A tryptophan on a loop of the target sits at the heart of this site, with methionines and prolines beside it and charged side chains around the rim. The target is a UDP binding domain-containing protein from Streptomyces filamentosus, possibly just one domain of it, and the binder is a helical minibinder of 79 residues.

Target sequence: MDVNDLQPRRAIARLKEELGGLRGRRIALLGLTFKAGTDDMREAPSAIIASRLVSEGAELTGWDPMARLRDEAPWNRLERAKTVIEAVTGCDAAMIVTEWPMLTEVDWASAASVMKTPFLFDGRNLLDPPLLQKHGFTYMSVGRATVRPGTTPSTAMLFSPEAASSSPH

Starting binder: MVTDEEIEELLEEAYEELPEDPNTMLEIFYSTFFDKLEEVFEERGEEFELSEELWERIEELMEEYFEEIKEVVKERRRQ

This is the structural model for those sequences.
């Protein structure tokens, strides 16, 4: 049995739970094609996710460097952005749906600063959770625990440099 | 059929068209390249189709450009 890393219904349920509902939320979809390097949209997880989010009352933006979107549902309900920063501006959450390589090079600190709430669901487990946490994101991913800003690692207390540097020497 | 030489030419053209904003360089590079590739298919009367083999060849040739642009982005973000 193949493990399906991204399951649209489960991803949406987790996002809905984290946001306290989807009605009136702005959500960015990062990646729209079925997979990186393809232009096939007909069976893309993004189409299922977009249709469901719209039906739950969300407003959508989308970004993809390759996708060619027809003027039909669900795409006619999605505002297309040319950049990731544009896509996430003013958003309550973003979802990575397609693992485009340049997503690792996005300035996620800037992305966090322009989002209403820096929530990222990484549907492809592409990004580094500590990096997103460092920039203030609640980072959700497939098959892994949600990472939240302000989590205190217990092992770091054993070698606290702050205690050492506060010594009068 | 698109050759490696033609792919490299499109990558070079996309590289020459990089925007000044480091936050958009990689995104615009990819989208510009794919727009140009689609134009090649259209000029030849072919349906734009990105096979796994073609994508693998593109990824291989694109890697040097990707790494170069990453360094440009990194440098400009320091300024």
């Amino acid at each position: 049995m193949d493990v399906n890393d991204l399951q649209p219904r489960r991803a949406i349920a987790r996002l809905k739970e984290e946001l306290g509902g989807l009605r009136g939320r702005r959500i960015a979809l990062l990646g729209l094609t079925f997979k990186a390097g393809t232009d096939d949209m007909r069976e893309a997880p993004s189409a299922i996710i977009a249709s469901r989010l719209v039906s739950e009352g969300a407003e959508l933006t989308g970004w993809d460097p390759m996708a060619r979107l027809r003027d039909e549902a669900p795409w006619n309900r999605l505002e297309r952005a040319k950049t990731v920063i544009e896509a996430v501006t003013g958003c309550d959450a973003a979802m990575i749906v397609t693992e485009w390589p340049m997503l690792t090079e996005v300035d996620w600190a800037s992305a966090a600063s322009v989002m209403k709430t820096p929530f990222l669901f990484d549907g492809r487990n592409l990004l580094d959770p500590p990096l997103l946490q460092k920039h203030g994101f609640t980072y959700m991913s497939v098959g892994r625990a949600t990472v939240r800003p302000g989590t205190t690692p217990s092992t770091a207390m054993l070698f606290s440099p702050e205690a050492a540097s506060s010594s009068p020497h | 059929m698109v050759t490696d030489e033609e792919i490299e030419e499109l990558l070079e053209e996309a590289y020459e068209e990089l925007p000044e904003d480091p936050n958009t360089m990689l995104e615009i590079f990819y989208s510009t390249f794919f727009d140009k590739l689609e134009e090649v298919f259209e000029e030849r009367g072919e349906e734009f189709e990105l096979s796994e083999e073609l994508w693998e060849r593109i990824e291989e040739l694109m890697e040097e450009y990707f790494e170069e642009i990453k360094e440009v982005v990194k440098e400009r973000r320091r300024q």

Every structure and outcome here comes from computation, with no laboratory measurement behind it. Each round makes one edit to the running best and compares the two.

## Round 1: position 24

The first edit is threonine 24 to serine, in the loop before the binder's second helix, where the threonine rests against the target's Thr83. The variant is predicted to leave the binder better able to bind the target, and it becomes the running best. Ser24 only grazes Thr83, so the gain may come from removing a branched side chain at a tight edge of the interface.

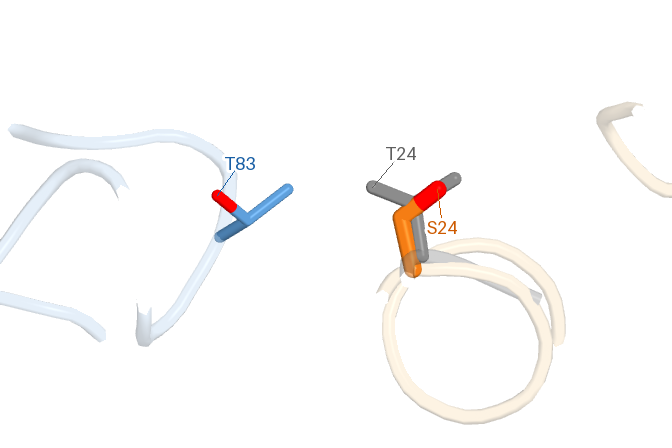
Threonine 24 to serine beside the target's Thr83, with the old side chain gray, the new one orange and the target blue. Only one of the repeated predictions is pictured each time, with dashes for its possible hydrogen bonds; only those that persist from model to model count as bonds in the text.

## Round 2: position 77

The binder's Arg77, late in the third helix, hydrogen bonds to the backbone of the target's Glu105 and lies against Asp107. With arginine 77 to threonine, modelled binding is judged far worse than that of the running best, and the arginine stays. The variant cannot be placed on the target with confidence. Threonine probably lacks both the reach and the positive charge to engage this acidic stretch.

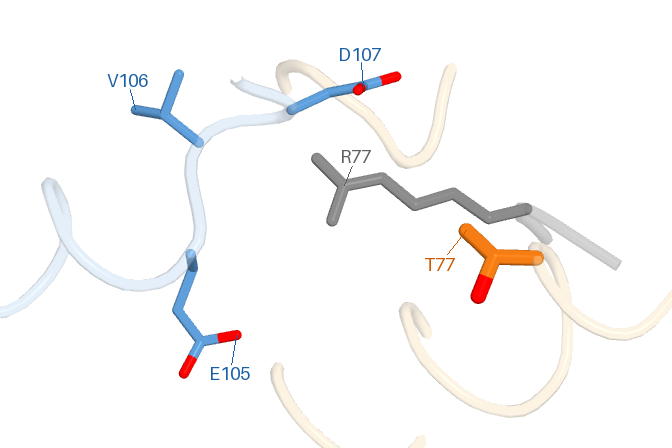
Arginine 77 to threonine, with the target's Glu105, Val106 and Asp107.

## Round 3: position 27

Next is glutamate 27 to threonine, in the binder's second helix. The glutamate lies against the target's Trp63, Thr83 and Val84, and hydrogen bonds to the Val84 backbone. The edit is predicted to be strongly affinity-reducing and is dropped. No reliable complex emerges. A glutamate can stretch out to accept a hydrogen bond from a backbone amide, and threonine is likely too short to do so.

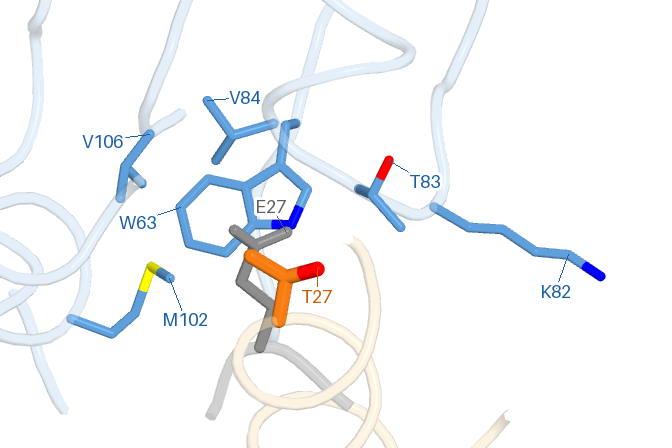
Glutamate 27 to threonine, with target residues including Trp63, Thr83 and Val84.

## Round 4: position 70

Lysine 70 to proline replaces a residue in the binder's third helix that leans on the target's Glu105. Once introduced, it is expected to impair binding severely, so Lys70 remains. The binder's position becomes uncertain. Proline removes a positive charge near an acid and also disrupts helical hydrogen bonding, and either could be responsible.

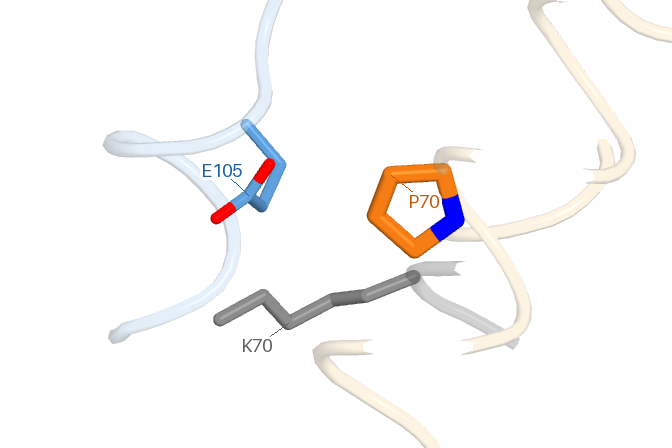
Lysine 70 to proline, with the target's Glu105.

## Round 5: position 34

The binder's Phe34, in the second helix, sits against the target's Met66 and Trp100. Predicted binding after phenylalanine 34 to tryptophan is greatly reduced, and the running best stands. There is no trustworthy placement to inspect, but the space probably fits a phenyl ring closely, leaving little room for the larger indole.

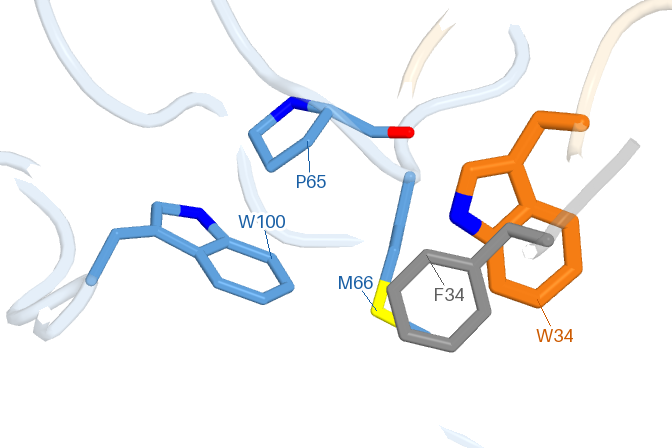
Phenylalanine 34 to tryptophan, with the target's Pro65, Met66 and Trp100.

## Round 6: position 27

Glutamate 27 to serine returns to the binder residue that touches the target's Trp63 and Thr83 and bonds to the Val84 backbone. This variant is predicted to be much less able to bind, and it is set aside. As with threonine, no dependable binding arrangement appears. Serine has no branch, so the shared problem is more likely the loss of glutamate's length and carboxylate.

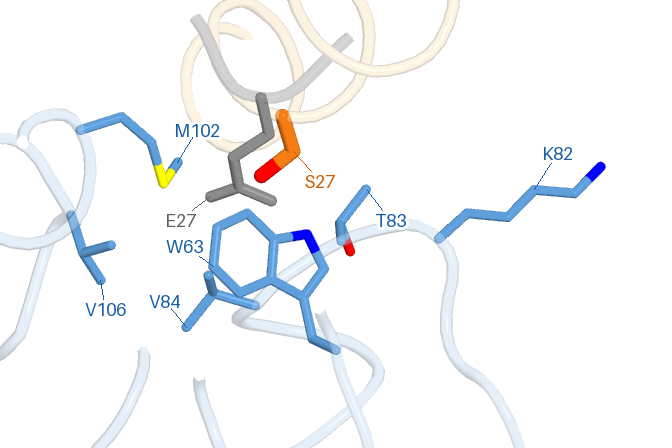
Glutamate 27 to serine, with target residues including Trp63, Thr83 and Val84.

## Round 7: position 34

Phenylalanine 34 to methionine puts a flexible chain where the binder's ring meets the target's Met66 and Trp100. Against the running best, its computed binding is judged far worse, so Phe34 is kept. The complex is again poorly defined. Taken with the tryptophan result, this suggests that a hydrophobic side chain is not enough, and that the size and flat shape of the ring matter.

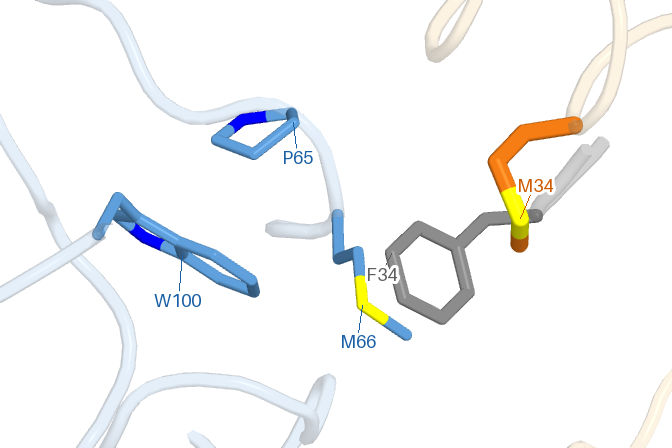
Phenylalanine 34 to methionine, with the target's Pro65, Met66 and Trp100.

## Round 8: position 26

Early in the binder's second helix, Leu26 nestles against the target's Met102 and Glu105. Leucine 26 to methionine is predicted to be sharply affinity-reducing and is not carried forward. The variant finds no convincing position on the target. Although the two side chains are similar in volume, leucine's compact fork may fill this spot in a way that a longer, more mobile chain cannot.

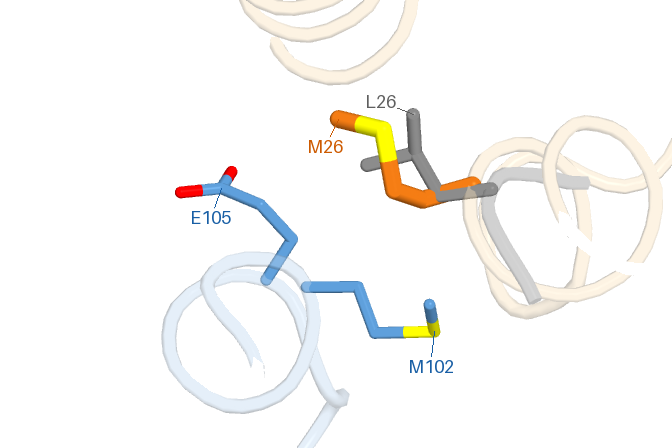
Leucine 26 to methionine, with the target's Met102 and Glu105.

## Round 9: position 24

Serine 24 to alanine removes the hydroxyl from the binder loop residue that brushes the target's Thr83. The edit has essentially no predicted effect on binding, and Ser24 stays in the running best. Alanine makes the same faint contact. The hydroxyl therefore seems dispensable, and small size is the likelier advantage over the original threonine.

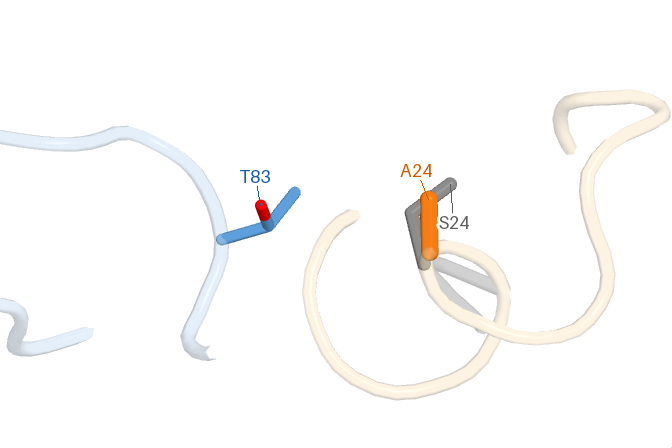
Serine 24 to alanine, with the target's Thr83.

## Round 10: position 49

Glutamate 49 to arginine reverses a charge in the loop between the binder's second and third helices, where the glutamate has no lasting contact with the target. Predicted binding after this edit is improved, and the variant becomes the running best. Arg49 makes no persistent contact in this round either. The target's Asp39 is nearby, however, so replacing a repelling charge with an attracting one is a plausible explanation.

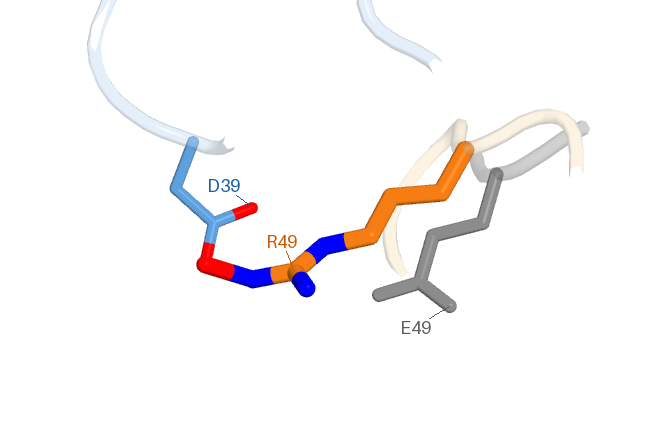
Glutamate 49 to arginine, with the target's Asp39.

## Round 11: position 55

In the running best, Trp55 of the binder's third helix rests on the target's Trp100. Tryptophan 55 to methionine is predicted to leave the binder about as able to bind, and the tryptophan is retained. Met55 touches the target's Met66 instead. One nonpolar contact apparently makes up for the other, which suggests more freedom of shape here than at binder position 34.

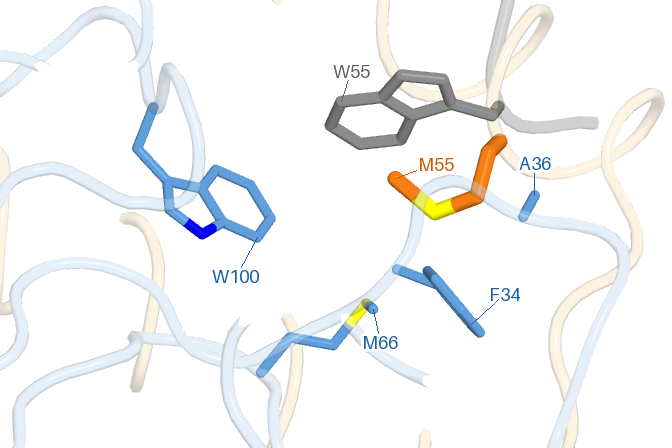
Tryptophan 55 to methionine, with the target's Phe34, Ala36, Met66 and Trp100.

## Round 12: position 50

Leucine 50 to valine shortens a binder loop residue that lies against the target's Met66. Compared with the running best, modelled binding is judged equivalent, and Leu50 stays. Valine still reaches Met66, although the binder's Phe48 loses its own contact with that methionine. This edge of the hydrophobic patch seems to tolerate a little repacking.

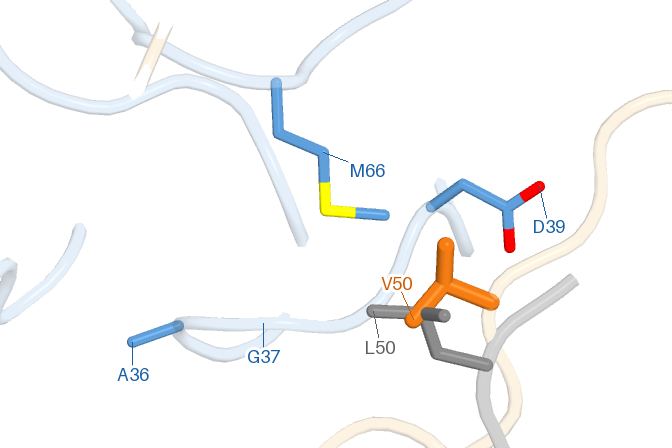
Leucine 50 to valine, with the target's Ala36, Gly37, Asp39 and Met66.

## Round 13: position 38

The binder's Glu38, in the second helix, lies along the target's Arg68 and forms a salt bridge with it. Glutamate 38 to tryptophan is predicted to be affinity-neutral and is not adopted. Trp38 gives up the salt bridge but still rests on the arginine. An aromatic face against a positive side chain may compensate, and the binder's Asp35 remains available to pair with the charge.

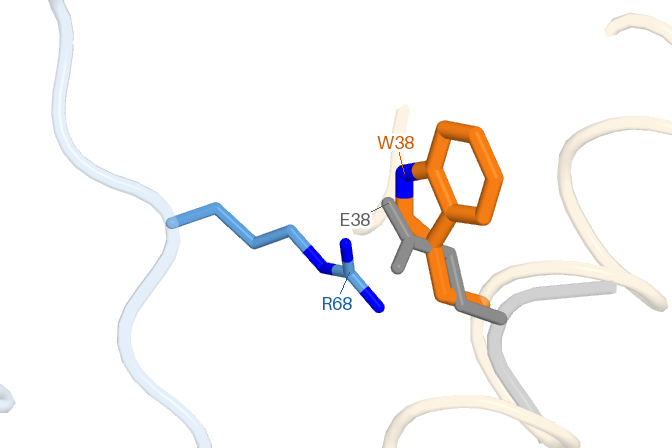
Glutamate 38 to tryptophan, with the target's Arg68.

## Round 14: position 6

Glutamate 6 to aspartate shortens a side chain in the binder's first helix that lies away from the target. In this binder the edit is predicted to improve binding, and it joins the running best. Asp6 does not engage the target either, and the contacts offer no explanation for the gain.

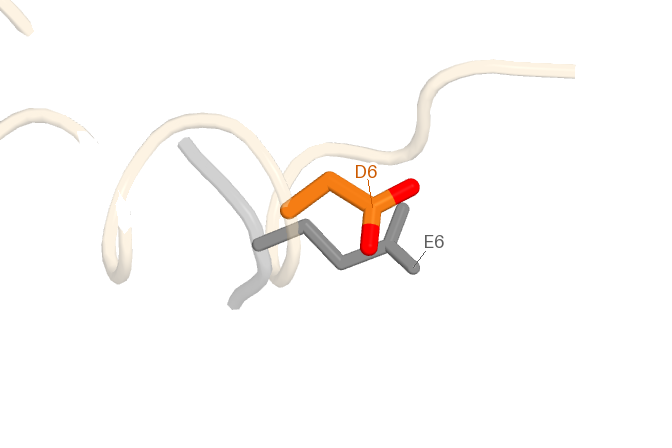
Glutamate 6 to aspartate, with no target residue close enough to be drawn.

## Round 15: position 68

The binder's own Glu68, in the third helix, has no regular contact with the target. Computed binding after glutamate 68 to leucine is greatly reduced, and the edit is discarded. Leu68 also stays clear of the target, but the binder's Phe66 gains a contact with the target's Glu105, while Arg77 loses its hydrogen bond to that residue's backbone. A small shift of the helix may be the cause, and the lost bond fits the result of round 2.

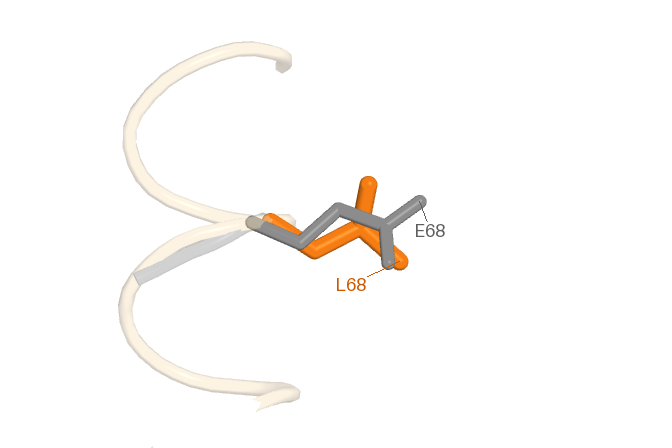
Glutamate 68 to leucine, with no target residue close enough to be drawn.

## What the target asks of a binder

The best design overall is the one from round 14, which carries threonine 24 to serine, glutamate 49 to arginine and glutamate 6 to aspartate. It is predicted to bind far better than the starting binder, with a confidently modelled interface.

Final binder: MVTDEDIEELLEEAYEELPEDPNSMLEIFYSTFFDKLEEVFEERGEEFRLSEELWERIEELMEEYFEEIKEVVKERRRQ

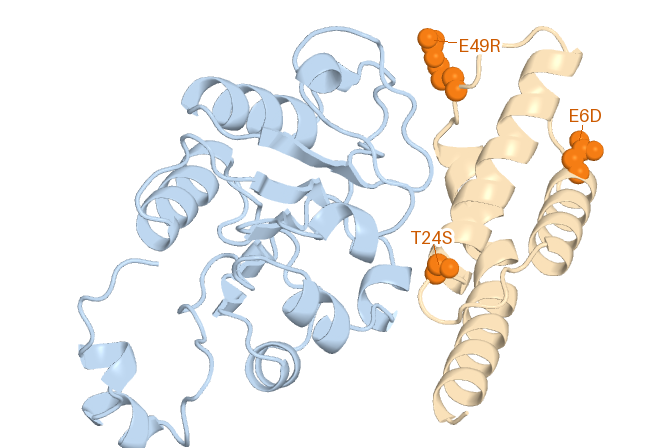
The final complex, with the target pale blue, the binder pale orange and the side chains that differ from the start as orange spheres.

The predictions favor a closely fitted hydrophobic core from the binder's second helix: Phe34 against the target's Met66 and Trp100, and Leu26 against Met102. The binder's Tyr30 and Phe66, never edited, add aromatic cover over the target's Pro101 and Met102. At the margin, binder positions 50 and 55 accept the smaller nonpolar side chains tried, and position 38 accepts either an acid or tryptophan beside the target's Arg68.

Around that core, the predictions favor long polar side chains that reach the target's backbone: Glu27 to Val84, and Arg77 to Glu105. They also favor a small residue at binder position 24 and arginine at 49. In the final model, the binder's Arg49, Lys70, Asp35 and Glu59 form salt bridges with the target's Asp39, Glu105, Arg68 and Lys35 respectively, though only the first two of these binder positions were edited.

The predictions argue against shortening binder residues 27 or 77, reshaping 26 or 34, and putting proline at 70. Positions away from the interface also deserve care, since aspartate at 6 is favored without a clear reason and leucine at 68 is strongly disfavored without touching the target.